How does a small protein grip a surface that mixes greasy side chains with charges of both signs? This site on riboflavin kinase, from a Patescibacteria group bacterium, combines a helix, some strands and their neighbouring loops. A binder has to cover the hydrophobic parts while competing with water for the lysines and acids around them.

Target sequence: MKNKVKNLFVNQKSDNTWLSGEVIRGRGFAKKIKSPTLNFNNPKVLLGQREGVYACFLKINNKTYQGVLYYGPRLILKEKKNIIEIFVFDFNREIYGETVFFRLAGFIREPKNFSDFISLQKQLKQDCSEAIKTLESTKQ

The binder is a nanobody of 116 residues, with three variable loops (CDR1, CDR2 and CDR3) on a framework.

Starting sequence: EVQLVESGGGLVQAGGSLRLFCAASGFTIDDKFMAWLRQAPGKRREWVALIIFGDYTDYADSVKDRFTISRDNAKNTVSLQMNSLKPEDTAIYFCARITGEGGILWGQGTQVTVSS

Computed backbone of the complex, before any changes:
């Protein structure tokens, strides 16, 4: 209860705003990292937001999930257009075409380019660990 | 029934070691996000150790190099090896699964008391 009151009290427009997007098929990159991610059709919902990796909450079919959100360009593919990708914890279901709600809960790090797949996977694991710590303190 | 049951708590002298176990039932722990948290009297619950997919582990700074989280998929258990125990480690220790759906599944907790 105490941490729930703290979370409500820290509610800022961007930090506490539920945003929505339709899940689209990604570039197939998730197969290489063996981690399913959600890709979204309208990254403009985060226009002006600091690029980087965030801890986040999601609502999928009125159930709350936790995850790691990336907002920024696909640096590995040298793309300039910002994307939104979310890795949802303990989630292994295809939901293409469904509408998902998400809310940023804490900034983790800046965008980073990777020279190899092993470094990318290690960073994803680190991001998940940091997000879990952030989200746990937010819920308390 | 889905549940987590902790065991292995008790009284130990400072500098000693203790091993906690968390038995999971109703699901398999393979690649699940599992954690140990603890709560000392009058303090907030704090995370202690985490194990996620690919058996990546992380620790609170206060226990790093003294505690080790591990899992045994065959026994469907998560354990916490606690070495070089200090009175400050005295707490109720909780096993948890951080789920994608419905939040966190908690165990009932096991008391660890470190005497000086």
């Amino acid at each position: 209860m105490k941490n729930k009151v703290k979370n409500l009290f820290v509610n800022q427009k961007s930090d506490n705003t539920w945003l929505s997007g339709e899940v689209i098929r990604g570039r197939g990159f998730a197969k290489k990292i063996k981690s399913p991610t959600l890709n979204f059709n309208n990254p403009k919902v985060l226009l002006g937001q600091r690029e980087g990796v965030y801890a986040c909450f999601l609502k999928i079919n009125n159930k709350t999930y936790q995850g790691v959100l990336y907002y920024g360009p696909r640096l590995i593919l040298k793309e300039k257009k910002n994307i939104i990708e979310i890795f949802v914890f303990d989630f292994n279901r295809e939901i293409y075409g469904e509408t998902v709600f998400f809310r940023l809960a804490g900034f983790i790090r800046e965008p980073k380019n990777f020279s190899d797949f092993i470094s990318l996977q290690k960073q994803l694991k680190q991001d998940c660990s940091e997000a879990i710590k952030t989200l746990e303190s937010t819920k308390q | 029934e889905v549940q987590l049951v902790e065991s292995g708590g008790g009284l130990v002298q400072a500098g000693g070691s203790l091993r906690l176990f968390c038995a999971a039932s109703g699901f398999t722990i393979d690649d699940k996000f599992m954690a140990w948290l603890r709560q000392a009297p009058g303090k907030r619950r704090e995370w202690v150790a985490l194990i996620i997919f690919g058996d990546y582990t992380d620790y609170a700074d206060s226990v790093k190099d003294r505690f080790t989280i591990s899992r045994d998929n065959a026994k469907n258990t998560v354990s916490l090896q606690m070495n070089s125990l200090k009175p400050e480690d005295t707490a109720i220790y909780f096993c948890a699964r951080i789920t994608g759906e419905g939040g966190i599944l908690w165990g009932q907790g096991t008391q660890v008391t470190v005497s000086s």

Residues are numbered sequentially along each chain, without an antibody numbering scheme. Nothing here is measured: structures and binding effects alike are computational predictions.

At the start, the binder's Phe33, Leu50 and Ile98 gather around the target's Ile132, on the helix. Arg97 and Glu101 of CDR3 form salt bridges with the target's Asp90 and Lys63. Each design is compared with the parent sequence, meaning the best one so far.

The first design combines F53I in CDR2 with I104L in CDR3, and is predicted to bind less strongly than the parent sequence. The binder's Phe53 lies against the target's Phe87, Leu124 and Lys125, while Ile104 only grazes Glu136 and Lys139. The mutant cannot be placed on the target reliably, so there are no new contacts to read. Losing the aromatic ring may matter in this setting, but either mutation could be responsible.

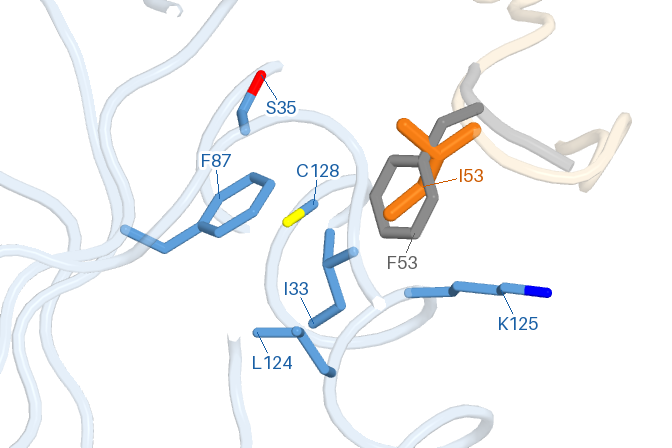
F53I near the target's Phe87, Leu124 and Lys125, with the old side chain in gray, the new one in orange and target residues in blue. These views use one predicted model apiece and draw its polar contacts as dashes; the text goes by what most predictions agree on, which may be fewer bonds.

Adding F33W to CDR1 should make binding tighter. Phe33 touches the target's Phe89 and Ile132; tryptophan keeps both and also reaches Phe87 and Cys128. Nearby, the binder's Ile52 shifts from Lys125 to Cys128 and Ser129, and Phe53 also meets Cys128. The larger ring probably covers more of the hydrophobic patch where helix, strand and loop meet. Trp33 joins the parent sequence.

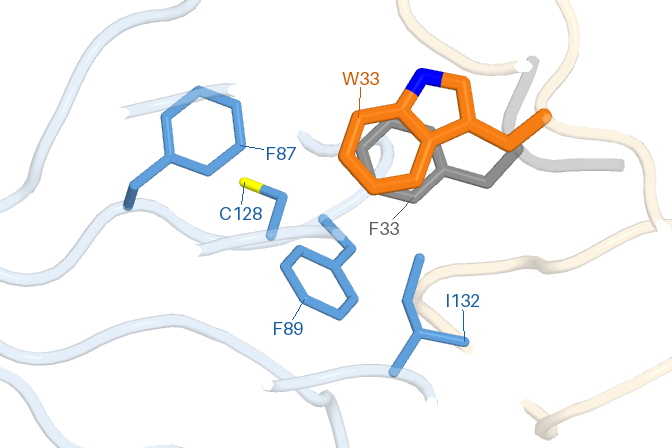
F33W with the target's Phe87, Phe89, Cys128 and Ile132.

Next comes W33F with T99I in CDR3, a pair predicted to be worse than the parent sequence. Back as phenylalanine, binder residue 33 gives up the target's Phe87 and Cys128, and the CDR2 contacts that came with tryptophan go too. Ile99 hardly reaches the target's Asp90, just like the threonine it replaces. The smaller ring is the likelier cause, since this undoes the previous gain, and Trp33 stays.

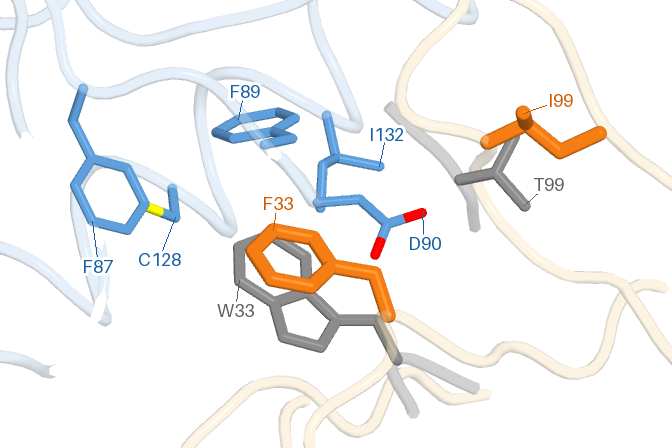
W33F and T99I with the target's Phe87, Phe89, Asp90, Cys128 and Ile132.

The T99G design is predicted to bind more strongly than the parent sequence. Glycine itself only brushes the target's Phe89 and Asp90, and the gains appear around it. The binder's Gly100 forms a backbone-to-backbone hydrogen bond with Phe89, and Lys32 in CDR1 gains a salt bridge to Asp90, although Asp58 stops packing against the target's Ser129. Removing a branched side chain plausibly lets CDR3 settle closer to the target's loop. Gly99 is carried forward.

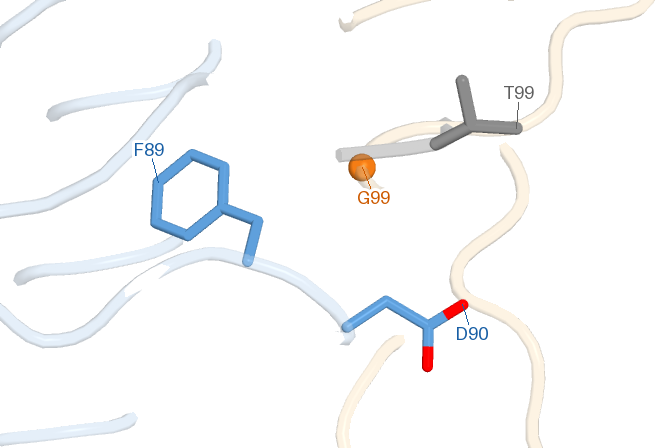
T99G beside the target's Phe89 and Asp90.

Adding I52A and G54D in CDR2, together with I104M, should tighten binding. Ala52 gives up isoleucine's contacts with the target's Cys128, Ser129 and Ile132 and touches Lys125 instead. Asp54 forms a salt bridge with that lysine, where glycine had no lasting contact. Met104 rests on the target's Glu136, whereas Ile104 lay against Gln66.

The binder's Trp33 also reaches Lys125, and Lys32 packs against Asp90. There are apparent costs: Trp33 and Phe53 leave the target's Phe87, Phe53 leaves Leu124, and the binder's Asp31 comes near the similarly charged Asp90. The new charge pair is an attractive explanation for the gain, but no mutation is tested alone. All three enter the parent sequence.

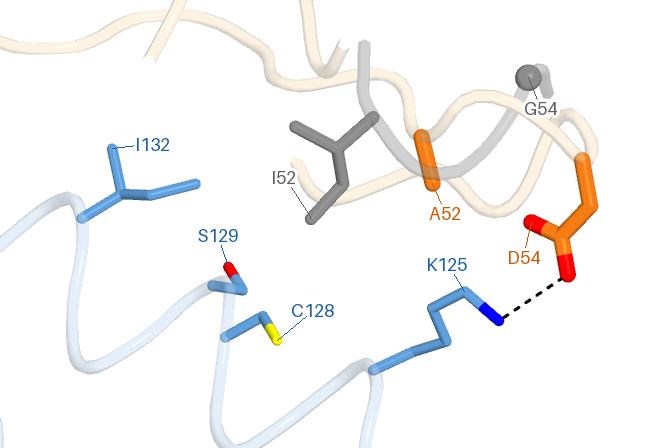
I52A and G54D with the target's Lys125, Cys128, Ser129 and Ile132.

Against that parent sequence, L50N in CDR2 plus M104N comes out better in the predictions. Asparagine is close to leucine in size and still packs against the target's Ser129 and Ile132, but its amide adds a hydrogen bond to the serine. The binder's Asp58 loses its own hydrogen bond to Ser129 and its salt bridge to Lys133, while escaping the nearby negative charge of Glu130.

Asn104 leaves the target's Glu136 and only skims Gln66. The framework's Arg45 now lies against Glu136, and the binder's Gly103 makes a backbone hydrogen bond with Thr64 on a target strand. Both regions may contribute, and both mutations are kept.

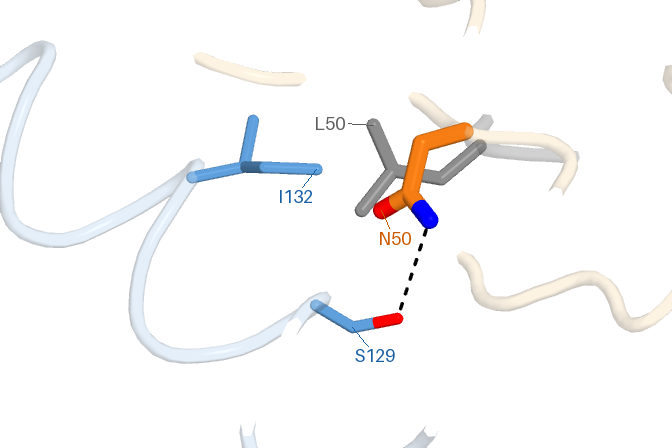
L50N with the target's Ser129 and Ile132.

A design carrying D30E and K32R in CDR1, along with G99R, is predicted to bind far less strongly than the parent sequence. Glu30 loses aspartate's faint contact with the target's Lys34. Arg32 keeps the salt bridge to Asp90 but lacks lysine's packing against it. Arg99 reaches Asp90 and makes a hydrogen bond involving backbone with the target's Gln66, yet the link from the binder's Gly103 to Thr64 disappears. This design alone cannot apportion the blame, and the parent sequence stands.

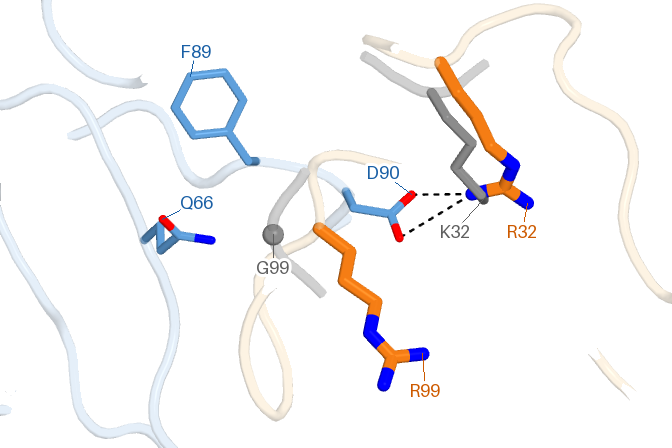
G99R and K32R with the target's Gln66, Phe89 and Asp90.

Adding G99R by itself should weaken binding. Arginine makes the same contacts with the target's Gln66 and Asp90, and the binder again loses the bond from Gly103 to Thr64, along with the packing of Arg45 on Glu136. A long side chain here seems to disturb the lie of CDR3, which fits glycine's earlier advantage over threonine. The drop is smaller than for the triple mutant, suggesting that one or both CDR1 mutations add a cost. Gly99 stays.

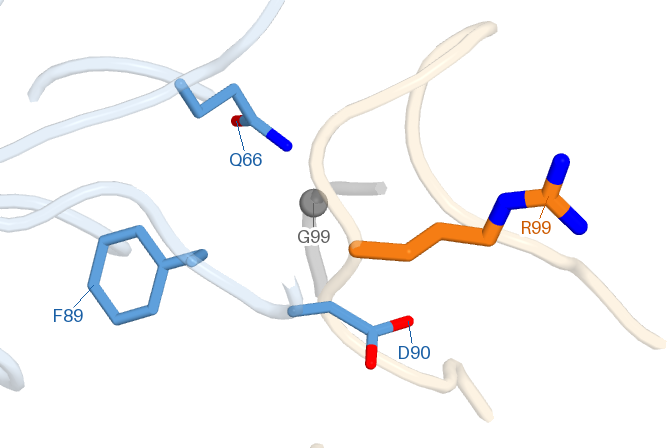
G99R with the target's Gln66, Phe89 and Asp90.

D58H in CDR2 with G100H in CDR3 is predicted to fare worse than the parent sequence. His58 sits against the target's Ser129 much as aspartate does. His100, however, loses glycine's backbone hydrogen bond with Phe89 and makes only glancing contact with Asp90, and the binder's Gly103 again lets go of Thr64. The contacts point toward position 100, though they cannot clear position 58. Neither mutation is kept.

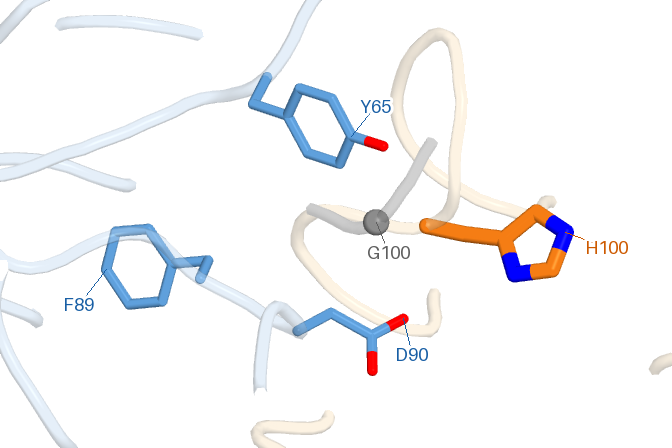
G100H near the target's Tyr65, Phe89 and Asp90.

With D54Q and D58W, both in CDR2, the design is expected to bind far less strongly than the parent sequence. No trustworthy complex emerges, so any explanation rests on the old contacts. Glutamine lacks the charge that pairs Asp54 with the target's Lys125, and tryptophan may be too bulky where Asp58 meets Ser129. Both mutations are dropped.

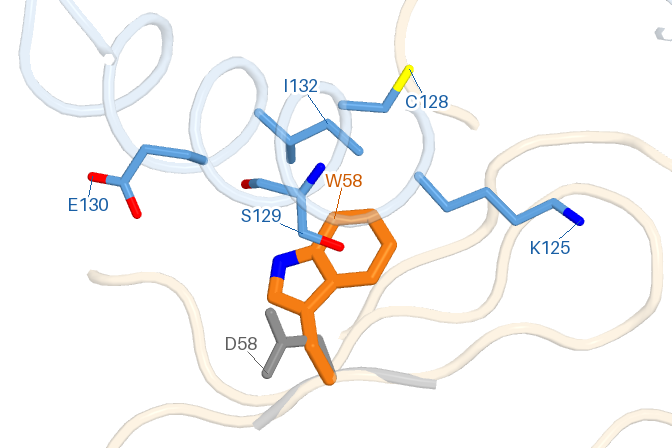
D58W laid onto the parent sequence's pose, near the target's Lys125, Ser129, Glu130 and Ile132.

Adding D58N and G100A should make binding weaker. Asn58 preserves the contact with the target's Ser129. Ala100 just brushes Thr64 and Asp90, and the binder's backbone bonds from residue 100 to Phe89 and from Gly103 to Thr64 both vanish. Since a methyl group accompanies the same losses as a histidine ring, the loop may need glycine's flexibility or lack of bulk. Both designs also remove the charge of Asp58, however, so that remains a possible cause. The parent sequence is unchanged.

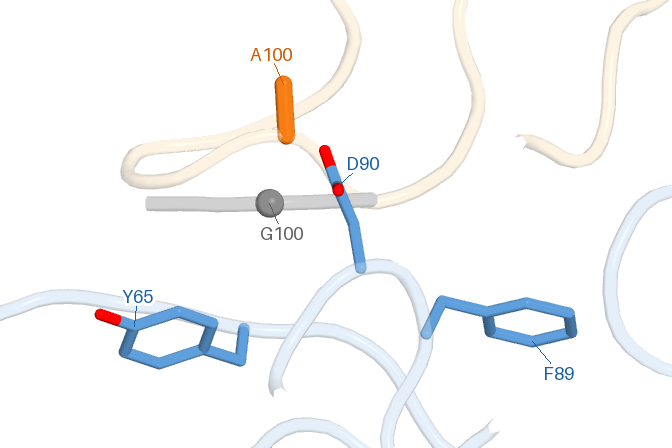
G100A near the target's Tyr65, Phe89 and Asp90.

The combination of D58W, I98T and G99D is predicted to be far worse than the parent sequence. Its placement on the target is too uncertain to give contacts. Threonine shrinks the hydrophobic side chain that Ile98 lays on the target's Phe89 and Ile132, and Asp99 would put a negative charge near the target's Asp90. Trp58 is now common to two large drops, but never appears alone. None of these mutations is retained.

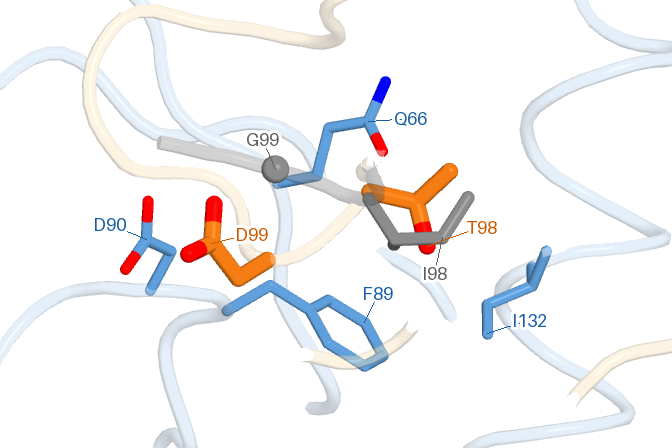
I98T and G99D laid onto the parent sequence's pose, with the target's Gln66, Phe89, Asp90 and Ile132.

The R97P design, altered in CDR3, is predicted to bind less strongly than the parent sequence. Arg97 forms a salt bridge with the target's Asp90, whereas proline finds no stable contact. The binder also loses the packing of Lys32 on Asp90 and of Arg45 on Glu136, and the backbone bond from Gly100 to Phe89. The missing charge and proline's constrained backbone probably both count. Arg97 stays.

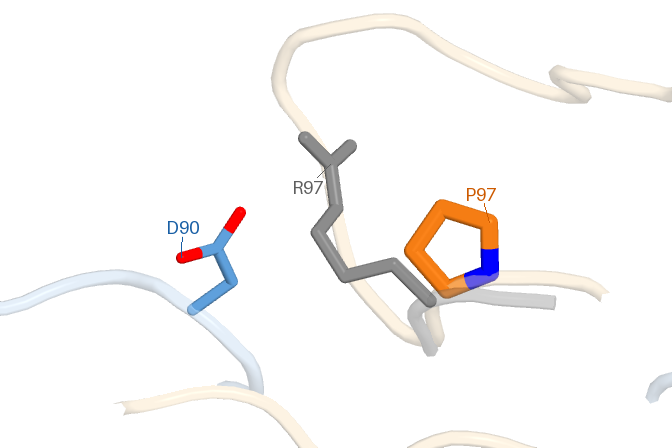
R97P with the target's Asp90.

Adding F53Y to CDR2 should make essentially no difference to binding. In this parent sequence Phe53 rests on the target's Lys34, in a loop, while tyrosine lies against Lys125 on the helix. Trading one flexible lysine for another appears to be an even exchange, so Phe53 remains.

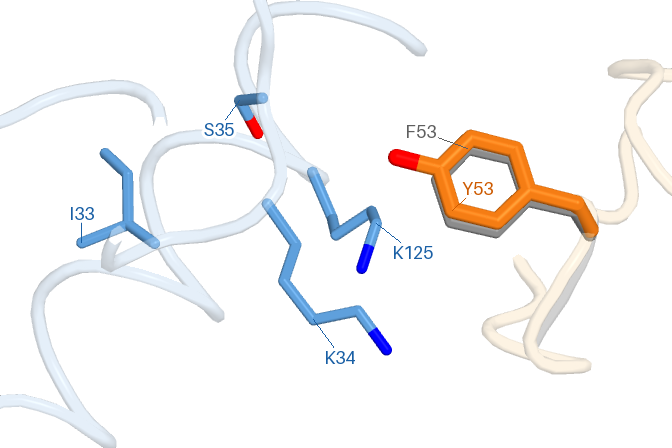
F53Y with the target's Ile33, Lys34, Ser35 and Lys125.

F53Q is predicted to be about equivalent to the parent sequence. Glutamine gives up the contact with the target's Lys34 and scarcely touches Lys125. The ring therefore seems to contribute little now that it no longer lies against the target's Phe87 and Leu124, as it did at the start. The parent sequence again stands.

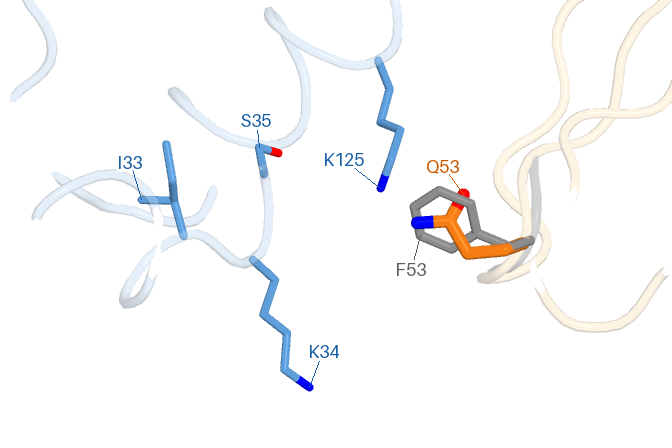
F53Q with the target's Ile33, Lys34, Ser35 and Lys125.

The best design overall is the one completed by L50N and M104N. Relative to the start it carries F33W, L50N, I52A, G54D, T99G and I104N. It is predicted to bind far better than the starting design, with a confidently modelled interface.

Final sequence: EVQLVESGGGLVQAGGSLRLFCAASGFTIDDKWMAWLRQAPGKRREWVANIAFDDYTDYADSVKDRFTISRDNAKNTVSLQMNSLKPEDTAIYFCARIGGEGGNLWGQGTQVTVSS

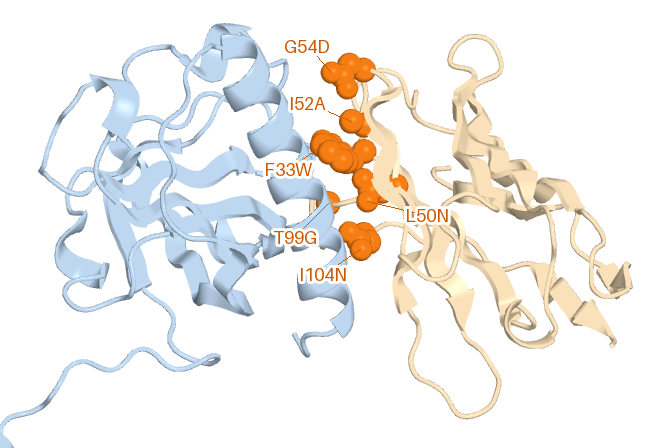
The whole final complex, with the target in pale blue, the binder in pale orange and side chains that differ from the start as orange spheres.

What does this target want from a binder? The predictions favor a large aromatic side chain at binder position 33, covering the target's Phe89, Cys128 and Ile132, with hydrophobic Ile98 alongside. Around that core they favor complementary charges: the binder's Lys32 and Arg97 for Asp90, Asp54 for Lys125, Glu101 for Lys63 and Arg45 for Glu136. Asn50 supplies a hydrogen bond to the target's Ser129, though its benefit, like that of Asp54, appears only in combination with other mutations.

They also favor a glycine-rich CDR3 whose backbone can reach the target's Phe89 and Thr64, with the clearest evidence for Gly99. Avoid a long side chain at binder position 99 and proline at 97, and be wary of any side chain at 100 or of tryptophan at 58. Position 53 looks forgiving in the final setting, where phenylalanine, tyrosine and glutamine give about the same predicted binding.